# Reshaping an antibody interface with cytochrome b562

The target was soluble cytochrome b562 from Gammaproteobacteria: MRYLAQAATLAVVLGSGTFAVADEERPEHFAGESAETLEQAVTNFSEYNQRLEELLNQELTPERMAKIHELSYTLENALAKIDEEVDLMSVLLEDMHLASESADPRTTKNAGKAYLNSGQTLVE

The starting antibody Fv, with its heavy chain (HC) and light chain (LC) each numbered sequentially: VH: DVKLVESGGGLVKPGGSLKLSCAASGFTGDPPYMSWVRQTPEKRLEWVAIIRVSTNKKYYSDSVKGRFTISRDNAKNTLYLQMSSLKSEDTAMYYCTRSSSSPGLRRYAGYWGQGTSVTVSS VL: DIQMTQSPASLSASVGETVTITCRASGNIYIFLAWYQQKQGKSPQLLVYNADNLADGVPSRFSGSGSGTQYSLKINSLQPEDFGSYYCQHVYSPPRTFGGGTKLEIK

Predicted starting complex, target first:
Amino acid sequence: MRYLAQAATLAVVLGSGTFAVADEERPEHFAGESAETLEQAVTNFSEYNQRLEELLNQELTPERMAKIHELSYTLENALAKIDEEVDLMSVLLEDMHLASESADPRTTKNAGKAYLNSGQTLVE
Amino acid sequence: DVKLVESGGGLVKPGGSLKLSCAASGFTGDPPYMSWVRQTPEKRLEWVAIIRVSTNKKYYSDSVKGRFTISRDNAKNTLYLQMSSLKSEDTAMYYCTRSSSSPGLRRYAGYWGQGTSVTVSS
Amino acid sequence: DIQMTQSPASLSASVGETVTITCRASGNIYIFLAWYQQKQGKSPQLLVYNADNLADGVPSRFSGSGSGTQYSLKINSLQPEDFGSYYCQHVYSPPRTFGGGTKLEIK
Repeated sequence: MRYLAQAATLAVVLGSGTFAVADEERPEHFAGESAETLEQAVTNFSEYNQRLEELLNQELTPERMAKIHELSYTLENALAKIDEEVDLMSVLLEDMHLASESADPRTTKNAGKAYLNSGQTLVE
Repeated sequence: DVKLVESGGGLVKPGGSLKLSCAASGFTGDPPYMSWVRQTPEKRLEWVAIIRVSTNKKYYSDSVKGRFTISRDNAKNTLYLQMSSLKSEDTAMYYCTRSSSSPGLRRYAGYWGQGTSVTVSS
Repeated sequence: DIQMTQSPASLSASVGETVTITCRASGNIYIFLAWYQQKQGKSPQLLVYNADNLADGVPSRFSGSGSGTQYSLKINSLQPEDFGSYYCQHVYSPPRTFGGGTKLEIK
């Protein structure tokens, strides 16, 4: 009851994404875990998807729905970082492709190396 | 005969809003990127926002994220910057930039407008 | 985010001298580095792209070099028209940050 009310209050406080207040409780679950690198984003994405699957395989009580709400912030952070890196990979791949057509070995090699750095983090 | 022309700058109070425009003329086809770059009174250049035209993906500096919105009207070849919740540190000359489609140059701001001035002051 | 540290902040030199401006990236940007020149009262103009390629119309007395995190712009045999401000920018990933700039004054 109190946990559900607190979770509902937290959801309301965060519901618009405009909660002024990082400063009130600054609980970890308000912000979710950050993902500043692709490696961290992939790790968080995998770990939190496993937690999500575990919750979804159970009856969705108000408590479990509140946990899913909290997990969603970390998943959104991870997915946003992955999206940024996939966009970067597509730019690097296009640069490598066009540079190879114009016989520019320096750009081809550097764009290719940069592409592989992100690609090999995403999929080993 | 290619040209980028910014407009919409002016004097505005803190907390105010302003919409900048950048008209592109004389170019053939869509650019890979268009961006906004600002120059502070101290003459520092600050990257503000970028749009990848083919995908409509948008990125913002942390200092403007949540307050500024970059957009483009493809039919009019016009780039916009909607600014809200303006602060004194947003005072700058705002430049529109465009990349070339030439291989090797696609990432680079090869074309700059003349700038439009924004002053945020009480 | 990748930060660019540019030095020196200002530089005075005589016509005919050779000067070097440097930029350091806080992370690997491979070769995705631009140099811009800005003359008094004008917009910046692209000078160098991909660290060492001169933009069209740039005199050969300019040269860029570097890869990874360390980059330089060299101006041989300075001319009166070379005074102004110079900026580096990485264009690897957003945010595409600039260096702090170098004001070059000719004596």

All structures and binding effects here are model predictions, and experiments might show something different.

## CDR-L1 and the heavy-chain charges

The first candidate combined HC R106Y with LC Y30G/I31T. In CDR-H3, HC R106 had formed a salt bridge with target E94 and rested on L98. In CDR-L1, LC Y30 had lain against target K113 and A114, and LC I31 against target R106 and N110. Predicted binding was far weaker, and no reliable pose emerged. Removing a charge pair while shrinking both light-chain residues probably cost too much grip.

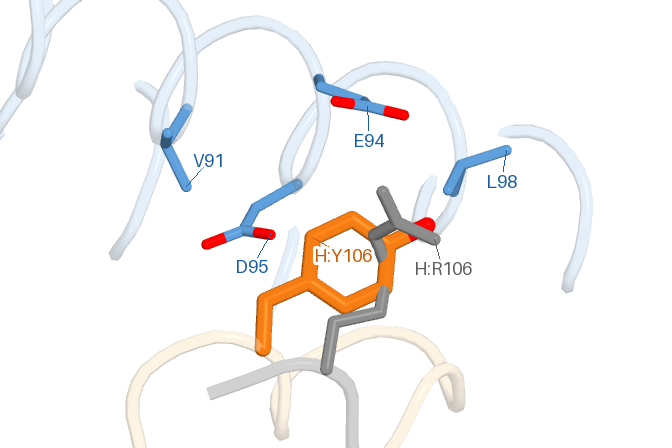
HC R106Y near target V91, E94, D95 and L98, with the old side chain gray, the new one orange and the target's residues blue. Dashes in these pictures mark polar contacts in a single prediction; a bond that most other predictions lack is treated as absent in the text.

Again from the starting design came HC K57R with LC Y30L. HC K57, in CDR-H2, had paired with target D83 and leaned on D87, while LC Y30 covered target K113 and A114. The modelled interface deteriorated sharply, leaving no trustworthy pose. Since arginine preserved the charge, the lost aromatic ring was the likelier cause.

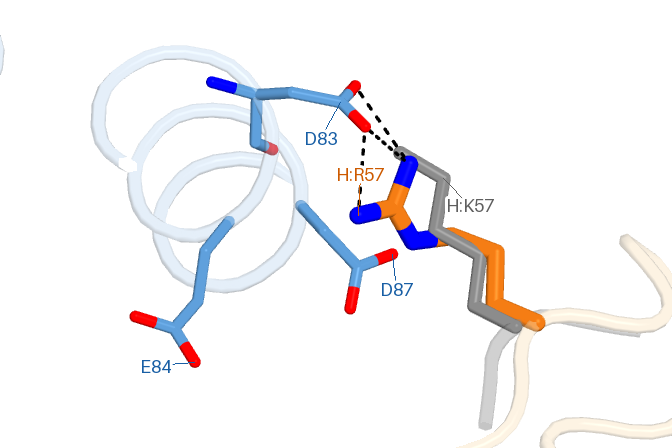
HC K57R near target D83, E84 and D87.

Next, HC R52L was paired with LC Y30N, replacing the same tyrosine. HC R52, in CDR-H2, had bridged to target D87 and E94, hydrogen-bonded to S90 and touched V91. Predicted binding came out much weaker, with no convincing placement. Leucine could not supply those polar interactions, and asparagine offered little packing surface, so either may have contributed.

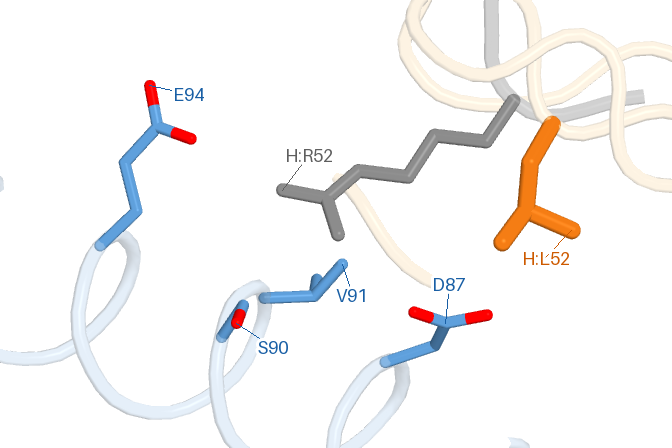
HC R52L near target D87, S90, V91 and E94.

HC K57R then returned with LC Y30W, changing the lysine at target D83 and the tyrosine at target K113 and A114. The modelled interface improved, and this became the running best. HC R57 kept the lysine's contacts, while LC W30 extended to target N117. Elsewhere, HC P103 met target S102 and HC Y59 left target E84. Because the same arginine had fared poorly alongside leucine, LC position 30 separated those candidates. A broad ring probably suited this stretch of helix, covering the small alanine and the lysine's hydrocarbon stem.

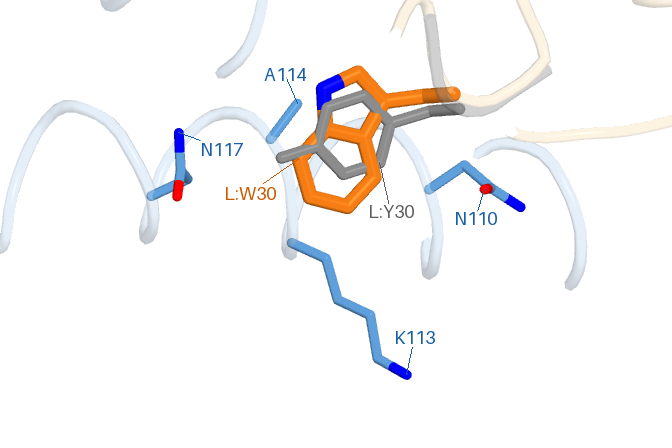
LC Y30W near target N110, K113, A114 and N117.

## CDR-H3 and its light-chain neighbors

On that background came HC R57M/R107L with LC N50L. The arginines had formed salt bridges with target D83 and D95, respectively. LC N50, in CDR-L2, had hydrogen-bonded to target T107 and made a backbone hydrogen bond with target R106. Predicted binding was far weaker. HC M57 merely touched target D87, HC L107 touched target V91, and LC L50 kept the backbone bond but only rested against target T107. Nonpolar packing apparently could not replace the polar partnerships.

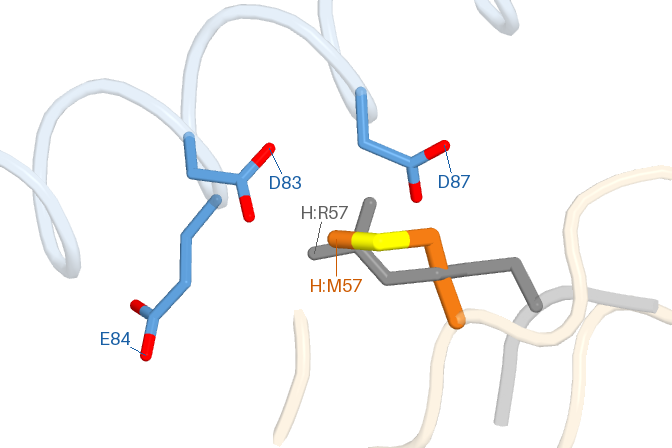
HC R57M near target D83, E84 and D87.

Another candidate carried HC P103V with LC W30Q/F32V. The proline had touched target S102, the tryptophan K113, A114 and N117, and the phenylalanine L92 and A111. The modelled interface deteriorated badly, and the antibody adopted a different pose. HC V103 now met target S90 and E94, LC Q30 lacked the contact with target K113, and LC V32 lay on target L88 and L92. Losing the rings, or the proline's rigidity, may have unsettled the original fit.

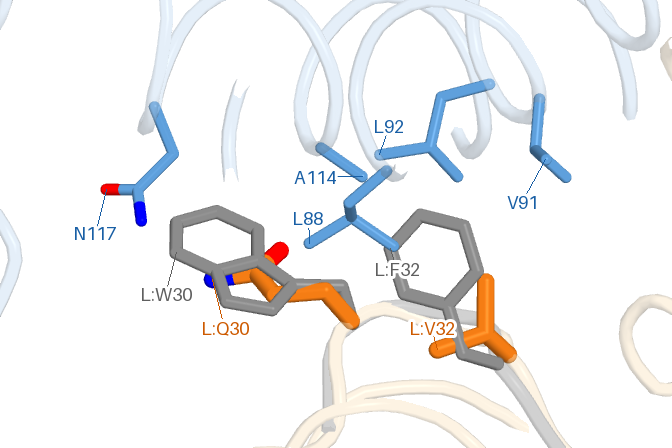
LC W30Q/F32V near target L88, V91, L92, A114 and N117, with the old binder laid onto the new pose.

HC R106W was then tried with LC F32I/D52W. HC R106 had paired with target E94, LC F32 had lain on target L92 and A111, and LC D52, in CDR-L2, had paired with target R106. Predicted binding was stronger, and these mutations joined HC K57R and LC Y30W in the running best.

HC W106 spread across target V91, E94 and L98 and hydrogen-bonded to D95. LC W52 lay against target R106, while LC I32 only grazed target L92 and D95. HC R57 gained a salt bridge to target D87 as HC R52 lost its own, along with its hold on target S90 and V91. Broad aromatic packing plausibly outweighed the lost charge pairs, though no single mutation could be credited.

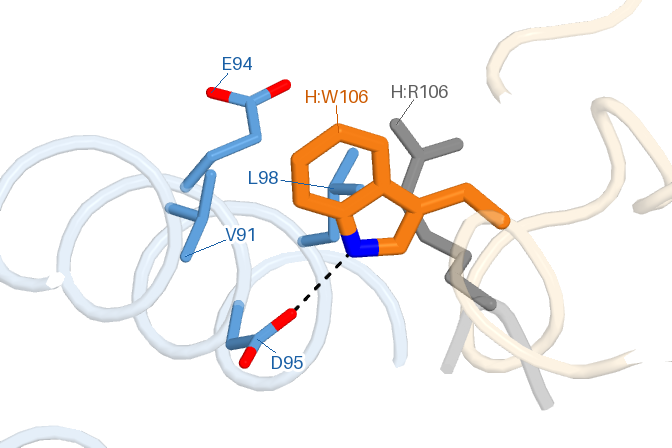
HC R106W near target V91, E94, D95 and L98.

## The central leucines and the flanking rings

The next candidate joined HC R57T to LC Y92R. HC R57 had bridged to target D83 and D87, and LC Y92, in CDR-L3, had covered target L88 and L92. Predicted binding became much weaker, without a dependable pose. Threonine was short and uncharged, and the new arginine probably made a poor neighbor for leucines.

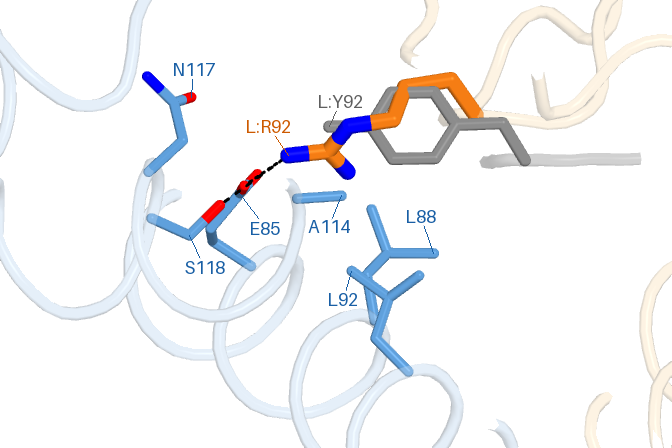
LC Y92R near target E85, L88, L92, A114, N117 and S118.

HC W106R with LC W30Y restored the starting residues at both positions. The heavy-chain tryptophan had spanned target V91 to L98, and the light-chain one N110 to N117. The modelled interface deteriorated greatly. HC R106 recovered the salt bridge to target E94 but lacked the broad packing, and LC N53 lost a hydrogen bond to target D104. HC R52 regained its bonds to target D87 and S90. LC Y30 touched the same residues as tryptophan had, which pointed toward HC position 106 without isolating it.

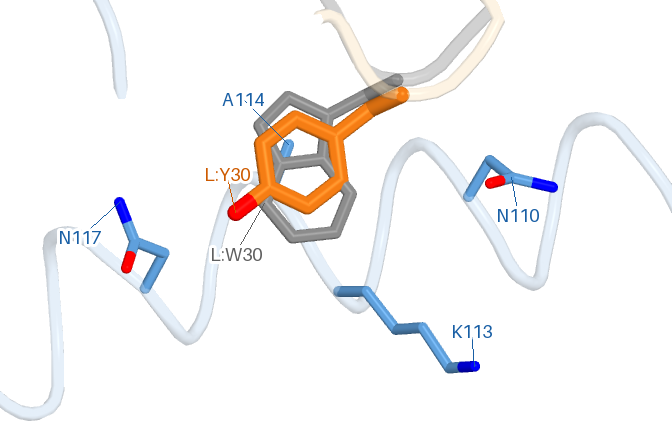
LC W30Y near target N110, K113, A114 and N117.

HC R107L was next combined with LC I31W/Y92R. HC R107 had paired with target D95 and touched V91, LC I31 had met target R106 and N110, and LC Y92 had covered the target leucines. Predicted binding was far weaker, and the complex could not be placed reliably. A lost salt bridge, crowding by tryptophan or charge beside the leucines could each have been responsible.

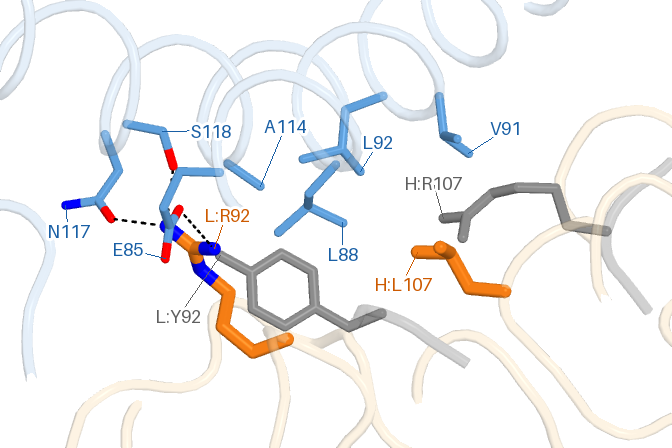
LC Y92R and HC R107L near target E85, L88, V91, L92, A114, N117 and S118.

## Around CDR-H2 and CDR-L3

Then came HC Y33L/R52K with LC I32L, all at lightly engaged positions. HC Y33, in CDR-H1, had brushed target V91, HC R52 target D87, S90 and V91, and LC I32 target L92 and D95. The modelled interface deteriorated steeply. HC L33 made no lasting contact, HC K52 formed a salt bridge with target D87, and LC L32 remained marginal. These contacts did not explain so large a loss.

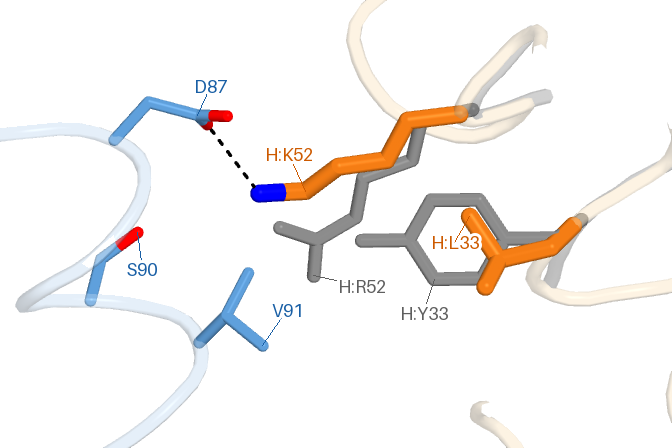
HC Y33L/R52K near target D87, S90 and V91.

HC R52Q with LC Y92K/S93D changed that lightly engaged arginine, the tyrosine on target L88 and L92, and the serine beside target L88. Predicted binding was much weaker, and the pose was uncertain. Bringing charged groups to a hydrophobic patch was one plausible cause.

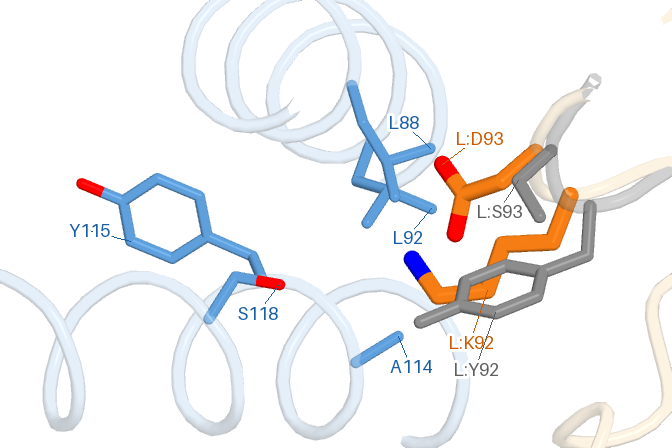
LC Y92K/S93D near target L88, L92, A114, Y115 and S118, with the variant laid onto the earlier design's pose.

HC Y59K followed, together with LC I31F/Y92K. HC Y59, in CDR-H2, had rested on target E84 and hydrogen-bonded to D87. LC I31 had touched target R106 and N110, and LC Y92 the target leucines. The modelled interface deteriorated severely, with no credible pose. Although lysine might have suited the acidic residues, giving up both tyrosine rings probably sacrificed important packing.

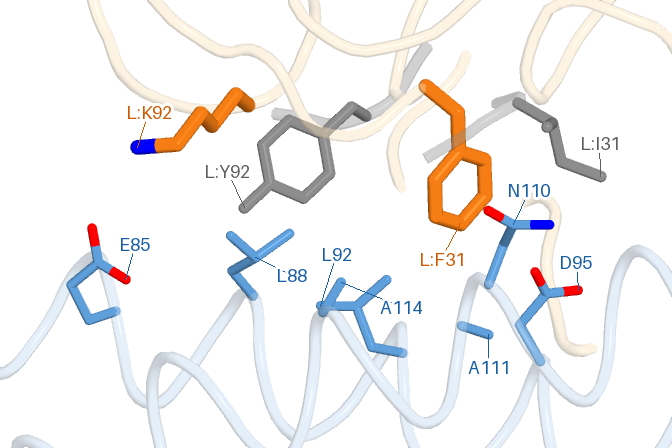
LC I31F/Y92K near target E85, L88, L92, D95, N110, A111 and A114.

HC R52V/R107W replaced the arginine skimming target D87, S90 and V91 and the one engaging target D95 and V91. Predicted binding was far weaker, and no pose could be trusted. The acidic surface likely missed the positive charges.

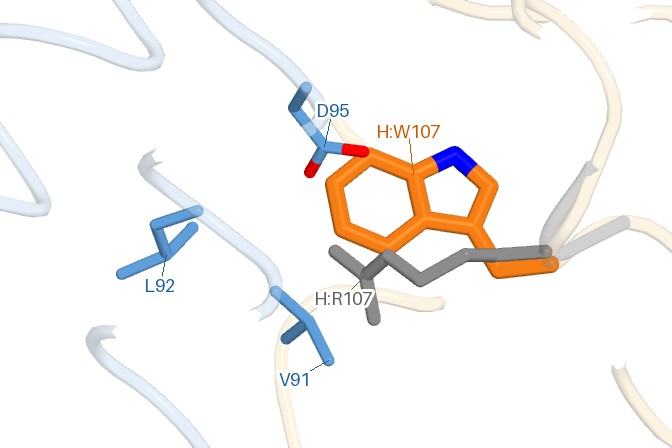
HC R107W near target V91, L92 and D95, with the variant laid onto the earlier design's pose.

## The whole interface

The best design overall carried HC K57R/R106W and LC Y30W/F32I/D52W. Its predicted binding was stronger than the starting design's, with moderate confidence in the modelled interface.

Its sequence was: VH: DVKLVESGGGLVKPGGSLKLSCAASGFTGDPPYMSWVRQTPEKRLEWVAIIRVSTNRKYYSDSVKGRFTISRDNAKNTLYLQMSSLKSEDTAMYYCTRSSSSPGLWRYAGYWGQGTSVTVSS VL: DIQMTQSPASLSASVGETVTITCRASGNIWIILAWYQQKQGKSPQLLVYNAWNLADGVPSRFSGSGSGTQYSLKINSLQPEDFGSYYCQHVYSPPRTFGGGTKLEIK

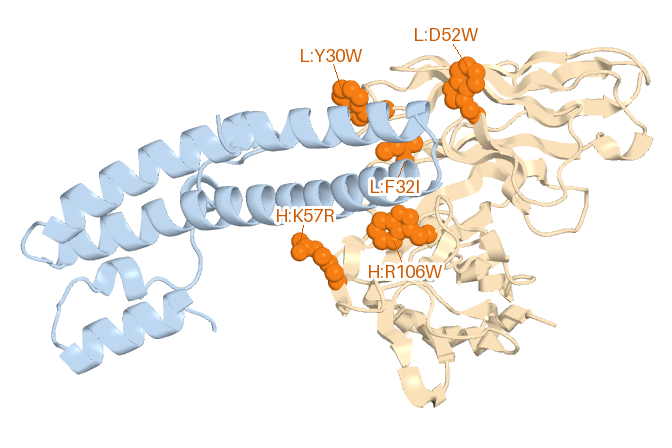
The whole final complex, with the target pale blue, the binder pale orange and side chains that differ from the start as orange spheres.

The predictions favored positive charge facing the target's acids: HC R57 at D83 and D87, supported by the HC Y59 hydroxyl, and HC R107 at D95. They favored broad rings on helical surfaces: HC W106 across target V91, E94 and L98, LC W30 along target N110 to N117, and LC Y92 over target L88 and L92. LC I31 and LC W52 supplied packing against target R106.

Since mutations always came in groups, the cautions were inferences. The predictions argued against nonaromatic residues at LC position 30, positive charge at LC position 92, neutral replacements for HC R57 or HC R107, and replacing HC R52, even when its contacts looked slight.